Client: The site on this transcriptional regulator mixes small and greasy helical side chains with a strand whose backbone offers hydrogen bonds. How does a nanobody cover the nonpolar patch while satisfying the polar groups beside it?

The target is: MSTLLLLTSALQPSAEVLPGLALLGHHVKILPAEGSALLEAPEADLLLVDGRQDLAHARDLCRLIRTTGTEVPVILVTTEGGLAVVSHDWGMDDVVLHTCGPAELEARIKLAIGRLTAARDAADPDAHVIRSGEVVVDDATYTAKVGKRPLDLTFKEFELLKFLAQHPGRVFSRQQLLQEVWGYDYFGGTRTVDVHVRRLRAKLGPENETLIGTVRNVGYRFVLPTKESKQAEADARAAEASVDRASASA

The starting nanobody is: QVQLVESGGGSVQAGGSLRLSCAASGVTDGIIAMGWFRQAPGKQREFVAAIVLIIGLIYYADSVKGRFTITRDNAKNTMYLQMDSLKPEDTAVYYCNAVGDNPRGEWERYWGQGTQVTVSS

In silico complex, binder last:
Amino acid sequence: MSTLLLLTSALQPSAEVLPGLALLGHHVKILPAEGSALLEAPEADLLLVDGRQDLAHARDLCRLIRTTGTEVPVILVTTEGGLAVVSHDWGMDDVVLHTCGPAELEARIKLAIGRLTAARDAADPDAHVIRSGEVVVDDATYTAKVGKRPLDLTFKEFELLKFLAQHPGRVFSRQQLLQEVWGYDYFGGTRTVDVHVRRLRAKLGPENETLIGTVRNVGYRFVLPTKESKQAEADARAAEASVDRASASA
Amino acid sequence: QVQLVESGGGSVQAGGSLRLSCAASGVTDGIIAMGWFRQAPGKQREFVAAIVLIIGLIYYADSVKGRFTITRDNAKNTMYLQMDSLKPEDTAVYYCNAVGDNPRGEWERYWGQGTQVTVSS
Repeated sequence: MSTLLLLTSALQPSAEVLPGLALLGHHVKILPAEGSALLEAPEADLLLVDGRQDLAHARDLCRLIRTTGTEVPVILVTTEGGLAVVSHDWGMDDVVLHTCGPAELEARIKLAIGRLTAARDAADPDAHVIRSGEVVVDDATYTAKVGKRPLDLTFKEFELLKFLAQHPGRVFSRQQLLQEVWGYDYFGGTRTVDVHVRRLRAKLGPENETLIGTVRNVGYRFVLPTKESKQAEADARAAEASVDRASASA
Repeated sequence: QVQLVESGGGSVQAGGSLRLSCAASGVTDGIIAMGWFRQAPGKQREFVAAIVLIIGLIYYADSVKGRFTITRDNAKNTMYLQMDSLKPEDTAVYYCNAVGDNPRGEWERYWGQGTQVTVSS
């Protein structure tokens, strides 16, 4: 599963822009087809730019993304006429027809992400290591630690921690986690996720269990300590000490 | 928020037919696509067929094209899979799937519990 941003002004993107995308298992966020939309956009694995009706604007947007954006692959969605005029200097990594079927679309998404991942790995020998706060996950050795302490995880506990730590701050439903960590071919219920979250929290220990946060009625997320969260903990400790002094009636 | 219930599975001889149903309930006004996947024992789940609801665009896997037909009843929020000329290779658990567009502009995927289809040679 990947997180994709679809930049479009279409009112019904699943009907107008790229219907085959709705048939794939990715998380899709729809954004306006404007450079300003990317300033507060969530982290993404790939951008899709709608160039069906205003190809010149889509070209300019692709160029803008290349010059100011992160190293995220860009695929231009266009028409037959648009294919005849695209150029390497527009900055996108690939093009597709808006009528592209799901199998072709999946292949192009995987290739675009894979090329970027391979290039990033070649430039950074620590690319297999996920670092989120005190948690370090080594995907090459299937090991994880919090601070200096190794975690003794089962394979599914490792995969769940890795997935959450790769997407800090993002909330995932139990069904999404089941699909991403256990796969769409898993027969068990979403209670499996809850059991593994509880086990992970226990293994992280009392000081680190809050790194896996529950969002009531939605799911779970990996939560990094911030100044605000550290201040809230400090305030809670101060309040607890004050109550202890006030309750000296024992 | 969307529940999917499959029905219509069962056992049939090779060359026979079955018709699967998938009824959607709950908050269904945001569903943008529905489809069928299947999983045979010891294999990964594979795409079978799907429909993009607003425009009625239909996709079939090559292995079922010409034998399976997907249809829908918008009034009942129900999708059907007519499976003709069944082969032993079609034996699998068939899962209904739906994609919803939530108010935050995010596409979410929902799955049914599955229904068993067995094709005897």

Consultant: Every structure and every verdict on binding here is computed, not measured. Numbering is sequential along each chain, with no antibody scheme. Swaps are always in the binder, and each mutant is compared with the parent, the best design so far.

In the starting model, CDR1 and CDR2 lie against the target's helical residues, including A15, P19, A22 and L23. CDR3 pairs with the target's strand at V28 and I30, and the framework reaches its Y184, D185 and F187.

Client: Does binding rise after L53P, G100L and W107F together?

Consultant: No, it is predicted to fall sharply. L53 in CDR2 and G100 in CDR3 have no stable contacts, but W107 in CDR3 lies against the target's S14, L21, A22, V28 and I30. Phenylalanine shrinks that ring, while proline and leucine restrict the backbone. The mutant has no reliable pose, and the blame cannot be divided.

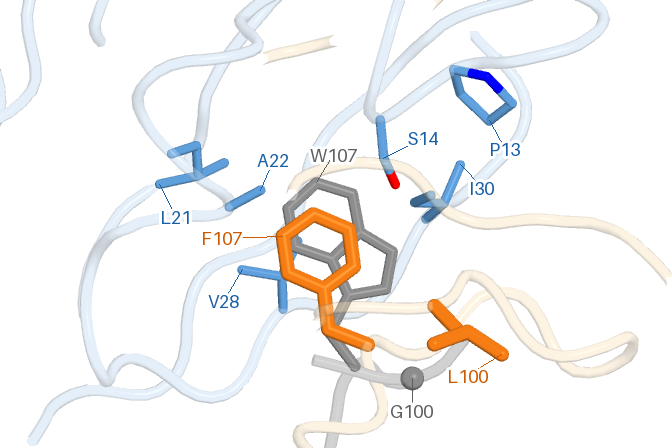
W107F and G100L near target P13, S14, L21, A22, V28 and I30, with old side chains gray, new ones orange and target residues blue. Throughout, dashed lines are the polar contacts of just the one model drawn; the text follows the consensus of the predictions, so the two can differ.

Client: Is binding lower or higher after I32N with L57Y?

Consultant: Much lower, by prediction. I32 in CDR1 rests on the target's S14 and A22, and L57 in CDR2 on its P19. One nonpolar contact becomes an amide and the other a bulky phenol. Either could spoil the fit, and no convincing complex emerges.

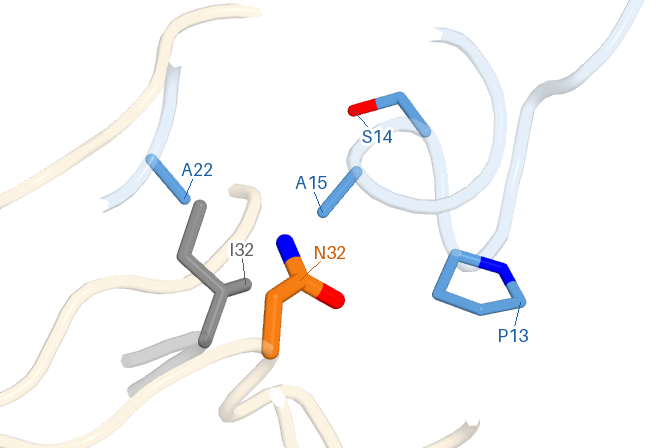
I32N beside target P13, S14, A15 and A22.

Client: How do G105S, W107Y and R109H change binding?

Consultant: They erode predicted binding. In the parent's CDR3, G105 and W107 pair backbone to backbone with the target's I30 and V28, while R109 hydrogen-bonds to the backbone of its L23 and L24. Histidine lacks arginine's reach, and tyrosine brings a hydroxyl toward a greasy patch. These are only suspects, since the mutant's placement is uncertain.

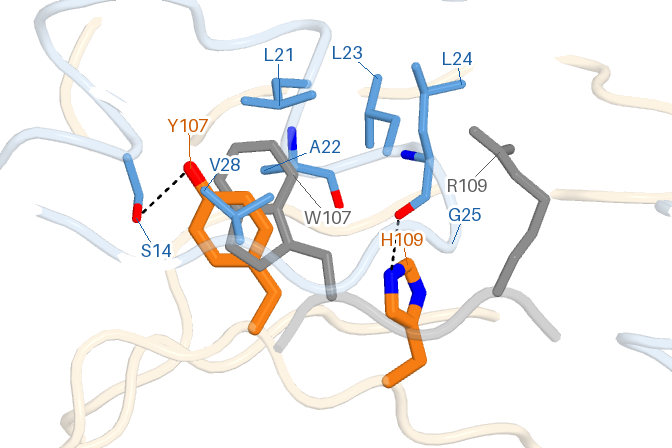
W107Y and R109H with target S14, L21, A22, L23, L24, G25 and V28.

Client: Would I32N with G100L strengthen the grip?

Consultant: No, the modelled grip weakens. The binder gives up the isoleucine that covers the target's S14 and A22, and adds leucine at a position with no lasting contact. There is no dependable pose to show anything gained in return.

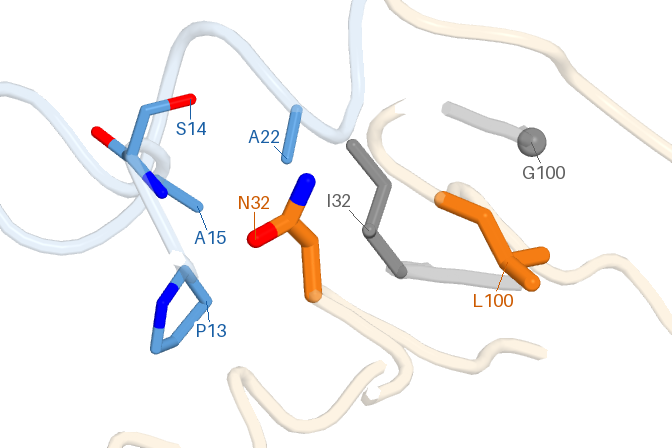
I32N and G100L near target P13, S14, A15 and A22.

Client: Give me a call on I32N alone: keep, cut or indifferent?

Consultant: Cut; predicted binding worsens greatly, and the binder no longer settles in place. This swap is enough to do the damage. With the surrounding loops as they are, nonpolar packing on the target's S14 and A22 seems worth more than an amide's hydrogen bonds.

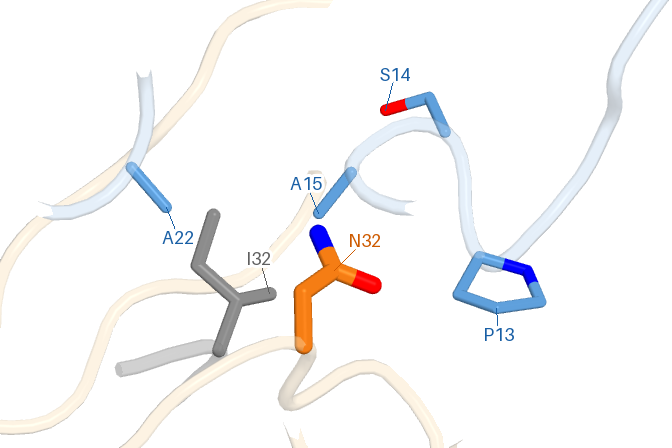
I32N against target P13, S14, A15 and A22.

Client: Does binding rise after G105N with W107F?

Consultant: No, the prediction drops steeply. Both positions pair with the target's strand through backbone atoms, which the new residues still have. Side-chain fit or loop shape may be at fault, but without a trustworthy complex the contacts cannot say.

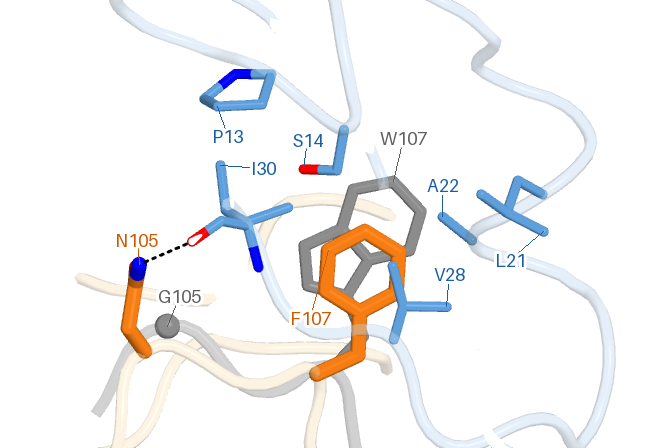
W107F and G105N near target P13, S14, L21, A22, V28 and I30.

Client: Lower or higher after A33V?

Consultant: Far lower in the model. A33 in CDR1 only grazes the target's A22 and L23. Valine suits that nonpolar surface chemically, but its branch may not fit the way this parent sits. No clear pose remains to check that.

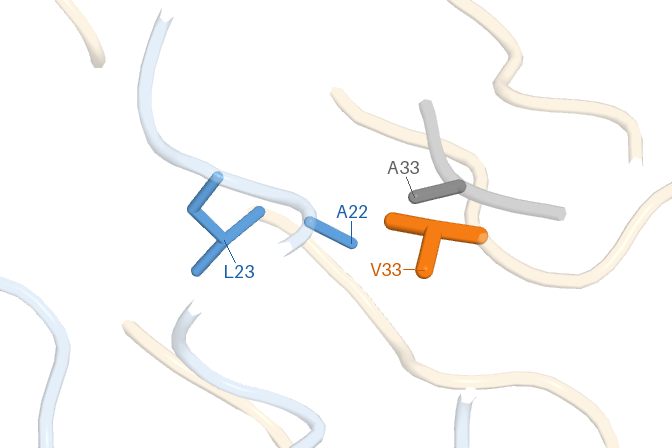
A33V beside target A22 and L23.

Client: What does W107F do by itself?

Consultant: It badly erodes computed binding and leaves the pose unresolved. Tryptophan spans the target's helical L21 and A22 and its strand residues V28 and I30. In this parent, the smaller ring perhaps cannot bridge them as well.

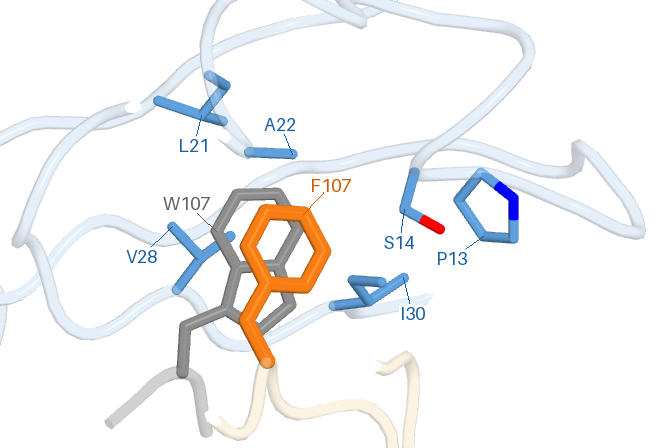
W107F among target P13, S14, L21, A22, V28 and I30.

Client: Would L57Y alone strengthen the grip?

Consultant: No, the expected grip is weaker, with no firm placement. Leucine makes a compact nonpolar contact with the target's P19. Aromatic rings often stack well on proline, but this spot may lack the room.

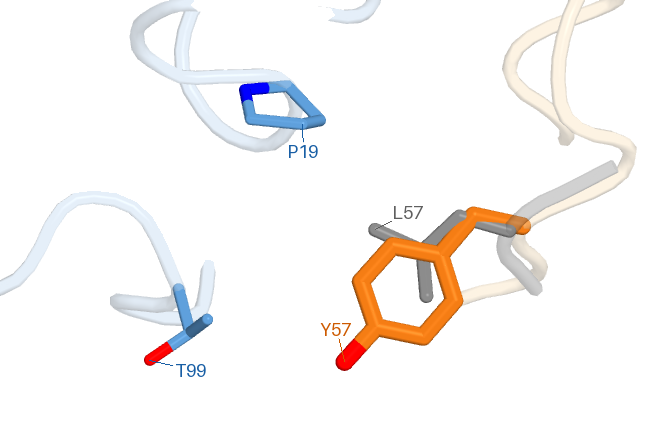
L57Y near target P19 and T99.

Client: Your call on G30S, G105N and W107F?

Consultant: Cut; modelled binding is much worse. The binder's G30, in CDR1, makes no persistent contact, and serine there does not rescue the two CDR3 swaps along the target's strand. Again the pose is in doubt, so the starting design remains the parent.

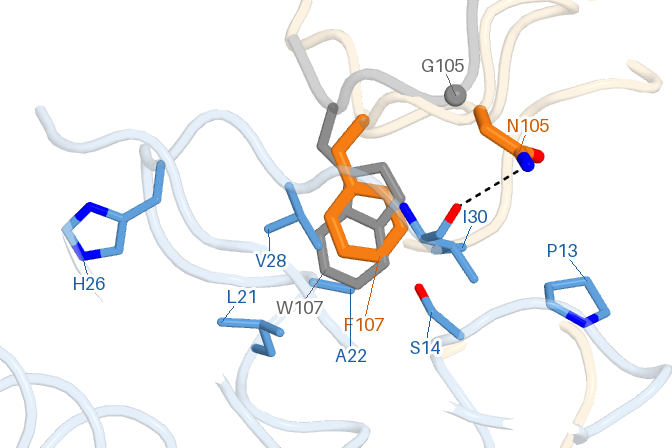
W107F and G105N with target P13, S14, L21, A22, H26, V28 and I30.

Client: Does binding rise with I32N, A33V and G100L combined?

Consultant: Yes, it is predicted to rise, and this mutant becomes the parent. The pose shifts. Position 32 leaves the target's S14 and A22 for P13 and A15, and V33 now rests firmly on A22. L100 still has no regular contact, so any effect is probably through loop shape.

Elsewhere, binder F47, Y59 and V99 gain the target's L23, P19 and A22 respectively, while binder V52 loses L23 and I54 loses Q12 and A15. I32N and A33V each hurt the prediction alone, so the gain belongs to the combination. Valine may take over the packing that isoleucine gives up.

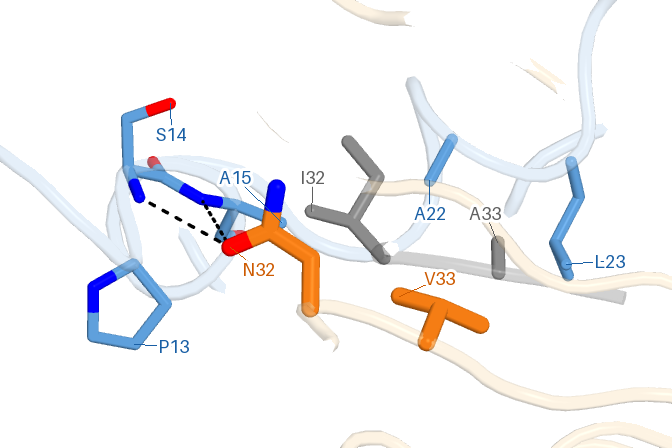
I32N and A33V against target P13, S14, A15, A22 and L23.

Client: Lower or higher after Y59N?

Consultant: Predicted binding is much lower. Y59 in CDR2 spreads across the target's P19, G20, L23, G101 and P102. A broad ring suits that surface of prolines, glycines and leucine. A short amide presumably cannot cover it, and the model finds no secure pose.

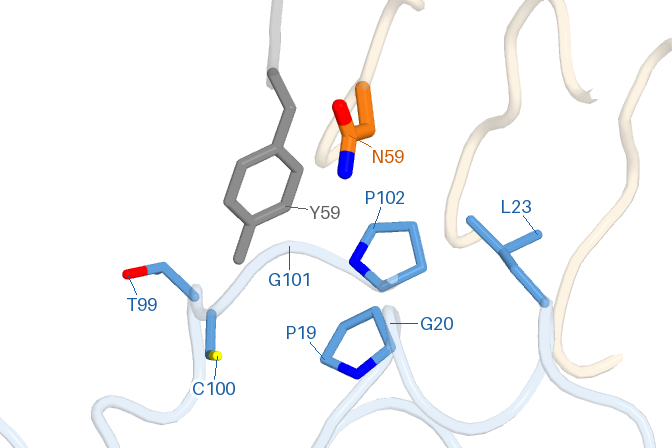
Y59N with target P19, G20, L23, T99, C100, G101 and P102.

Client: How does the reversal N32I change binding?

Consultant: It leaves computed binding about as is, so the parent keeps N32. The pose moves, and isoleucine touches the target's S14 instead of P13 and A15. Binder I54 regains Q12 and A15, and I55 picks up A15. Against that, binder V99 loses A22, and D101 loses Q12 and its hydrogen bond to the S14 backbone. The exchanges appear to cancel: with V33 and L100 present, either residue serves.

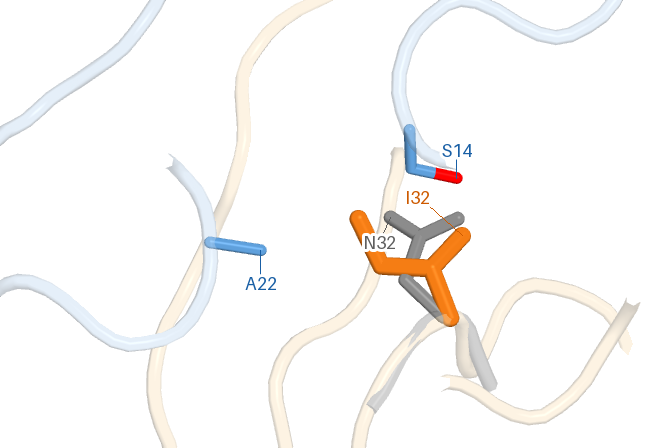
N32I near target S14 and A22, with the old binder laid onto the new pose.

Client: Would N32D with L57F strengthen the grip?

Consultant: No, the predicted grip weakens greatly and the pose becomes unreliable. Aspartate puts a charge beside the target's P13 and A15 and loses asparagine's hydrogen-bond donor. Phenylalanine adds bulk where L57 only brushes the target's P19. That echoes L57Y, but either swap could be responsible.

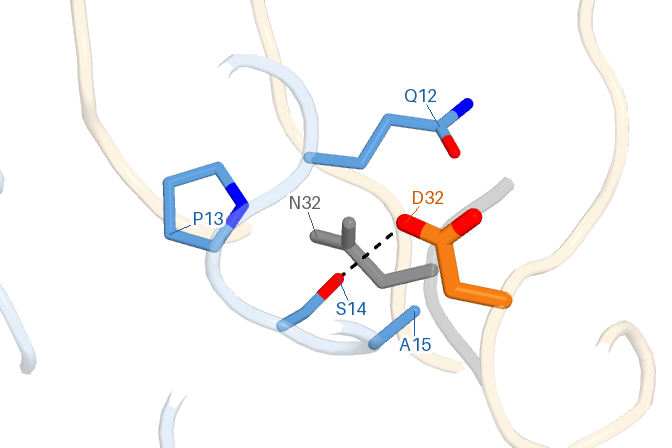
N32D beside target Q12, P13, S14 and A15.

Client: Keep, cut or indifferent on W107F in the present parent?

Consultant: Keep; predicted binding improves greatly, making this the new parent. Phenylalanine gives up tryptophan's hydrogen bond to the target's S14 and its contact with A15, and packs against P13 and S14 instead. It retains L21, A22, V28 and I30, along with the backbone pairing to V28. Binder D101 moves from the target's Q12 to P13.

The same swap is very costly in the starting model. My inference is that the shifted pose makes the smaller ring the better fit, though the contacts alone do not explain so large a gain.

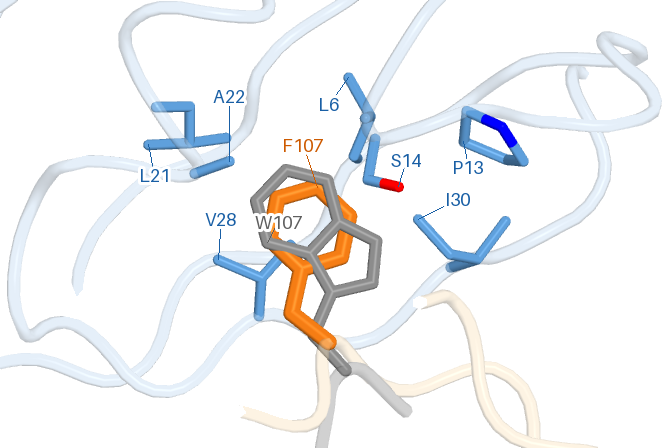
W107F among target L6, P13, S14, L21, A22, V28 and I30.

Client: Does binding rise after I54V, Y59V and R104I?

Consultant: No, it falls a long way in the prediction. V54 in CDR2 settles on the target's A15, which isoleucine only skims. V59 keeps the target's L23 and P102 but loses G101 and T99, including tyrosine's hydrogen bond to the T99 backbone. I104 in CDR3 loses the backbone hydrogen bond with the target's K29. Binder V33 also loses L23, and L57 trades T99 for P19. Given Y59N, the missing tyrosine is a likely cause, but it is not isolated here.

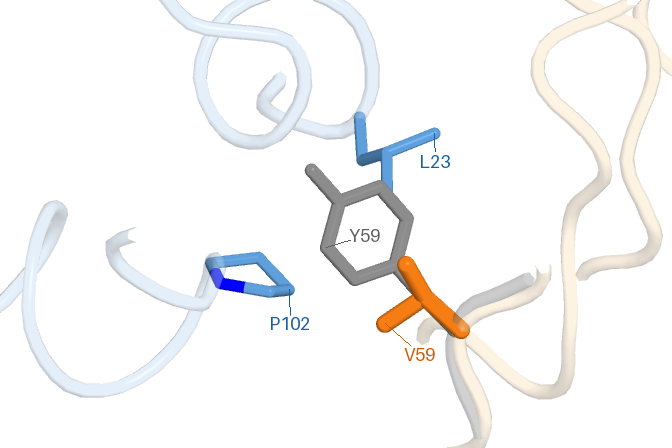
Y59V by target L23 and P102, with the old binder laid onto the new pose.

Client: Lower or higher after I55T with G105N?

Consultant: Higher, by prediction, and both carry forward. I55 in CDR2 hardly reaches the target's A15, and T55 makes no sustained contact, so the swap may simply remove exposed grease. N105 keeps the backbone pairing with the target's I30 and adds packing against it. Binder N32 gains a hydrogen bond to the target's Q12, D101 reaches I30, and F107 reaches L6. Neither swap can claim the credit alone.

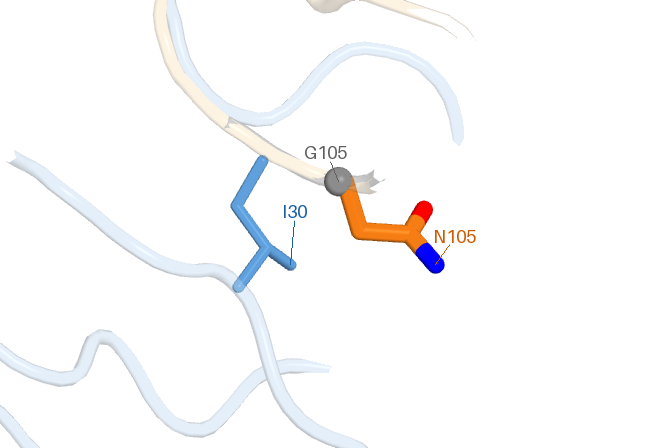
G105N against target I30.

Client: Which design comes out best overall?

Consultant: That one, carrying I32N, A33V, I55T, G100L, G105N and W107F. Its predicted binding is far better than the start's, and its interface is modelled with confidence.

Its sequence is: QVQLVESGGGSVQAGGSLRLSCAASGVTDGINVMGWFRQAPGKQREFVAAIVLITGLIYYADSVKGRFTITRDNAKNTMYLQMDSLKPEDTAVYYCNAVLDNPRNEFERYWGQGTQVTVSS

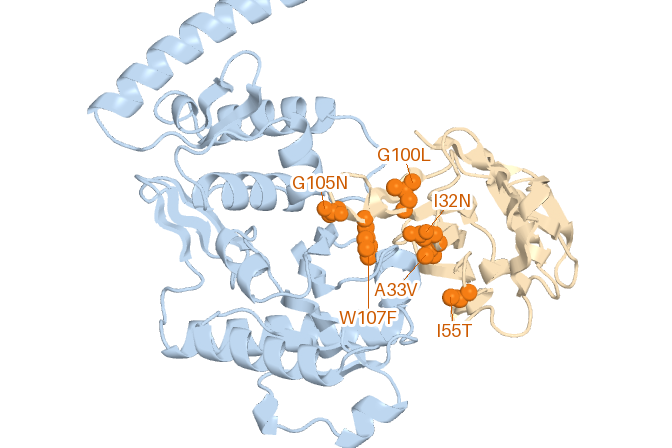
The whole final complex, with the target pale blue, the binder pale orange and side chains that differ from the start as orange spheres.

Client: So what does this target want from a binder?

Consultant: The predictions favor an aromatic ring at binder position 107, between the target's L21 and A22 and its V28 and I30. Phenylalanine is preferred once N32, V33 and L100 are in place, and tryptophan in the starting context. They also favor tyrosine at 59, covering the target's P19, L23 and P102 and hydrogen-bonding to the T99 backbone.

Around these, the best model uses nonpolar side chains on the target's A22 and L23, from binder V33, V99, F37, F47 and A50. Polar N32 and D101 meet the target's Q12 and S14, although isoleucine also serves at 32 in the mutant with V33 and L100. CDR3 pairs with the target's strand through 105 and 107, R109 bonds to its backbone at A22, L24 and H26, and the framework covers its F187.

The predictions discourage small residues at 59 and, less certainly, aromatics at 57 or a negative charge at 32. Above all, they warn against judging a swap apart from its neighbours, because I32N, A33V and W107F each harm the starting design alone, yet all belong to the best one.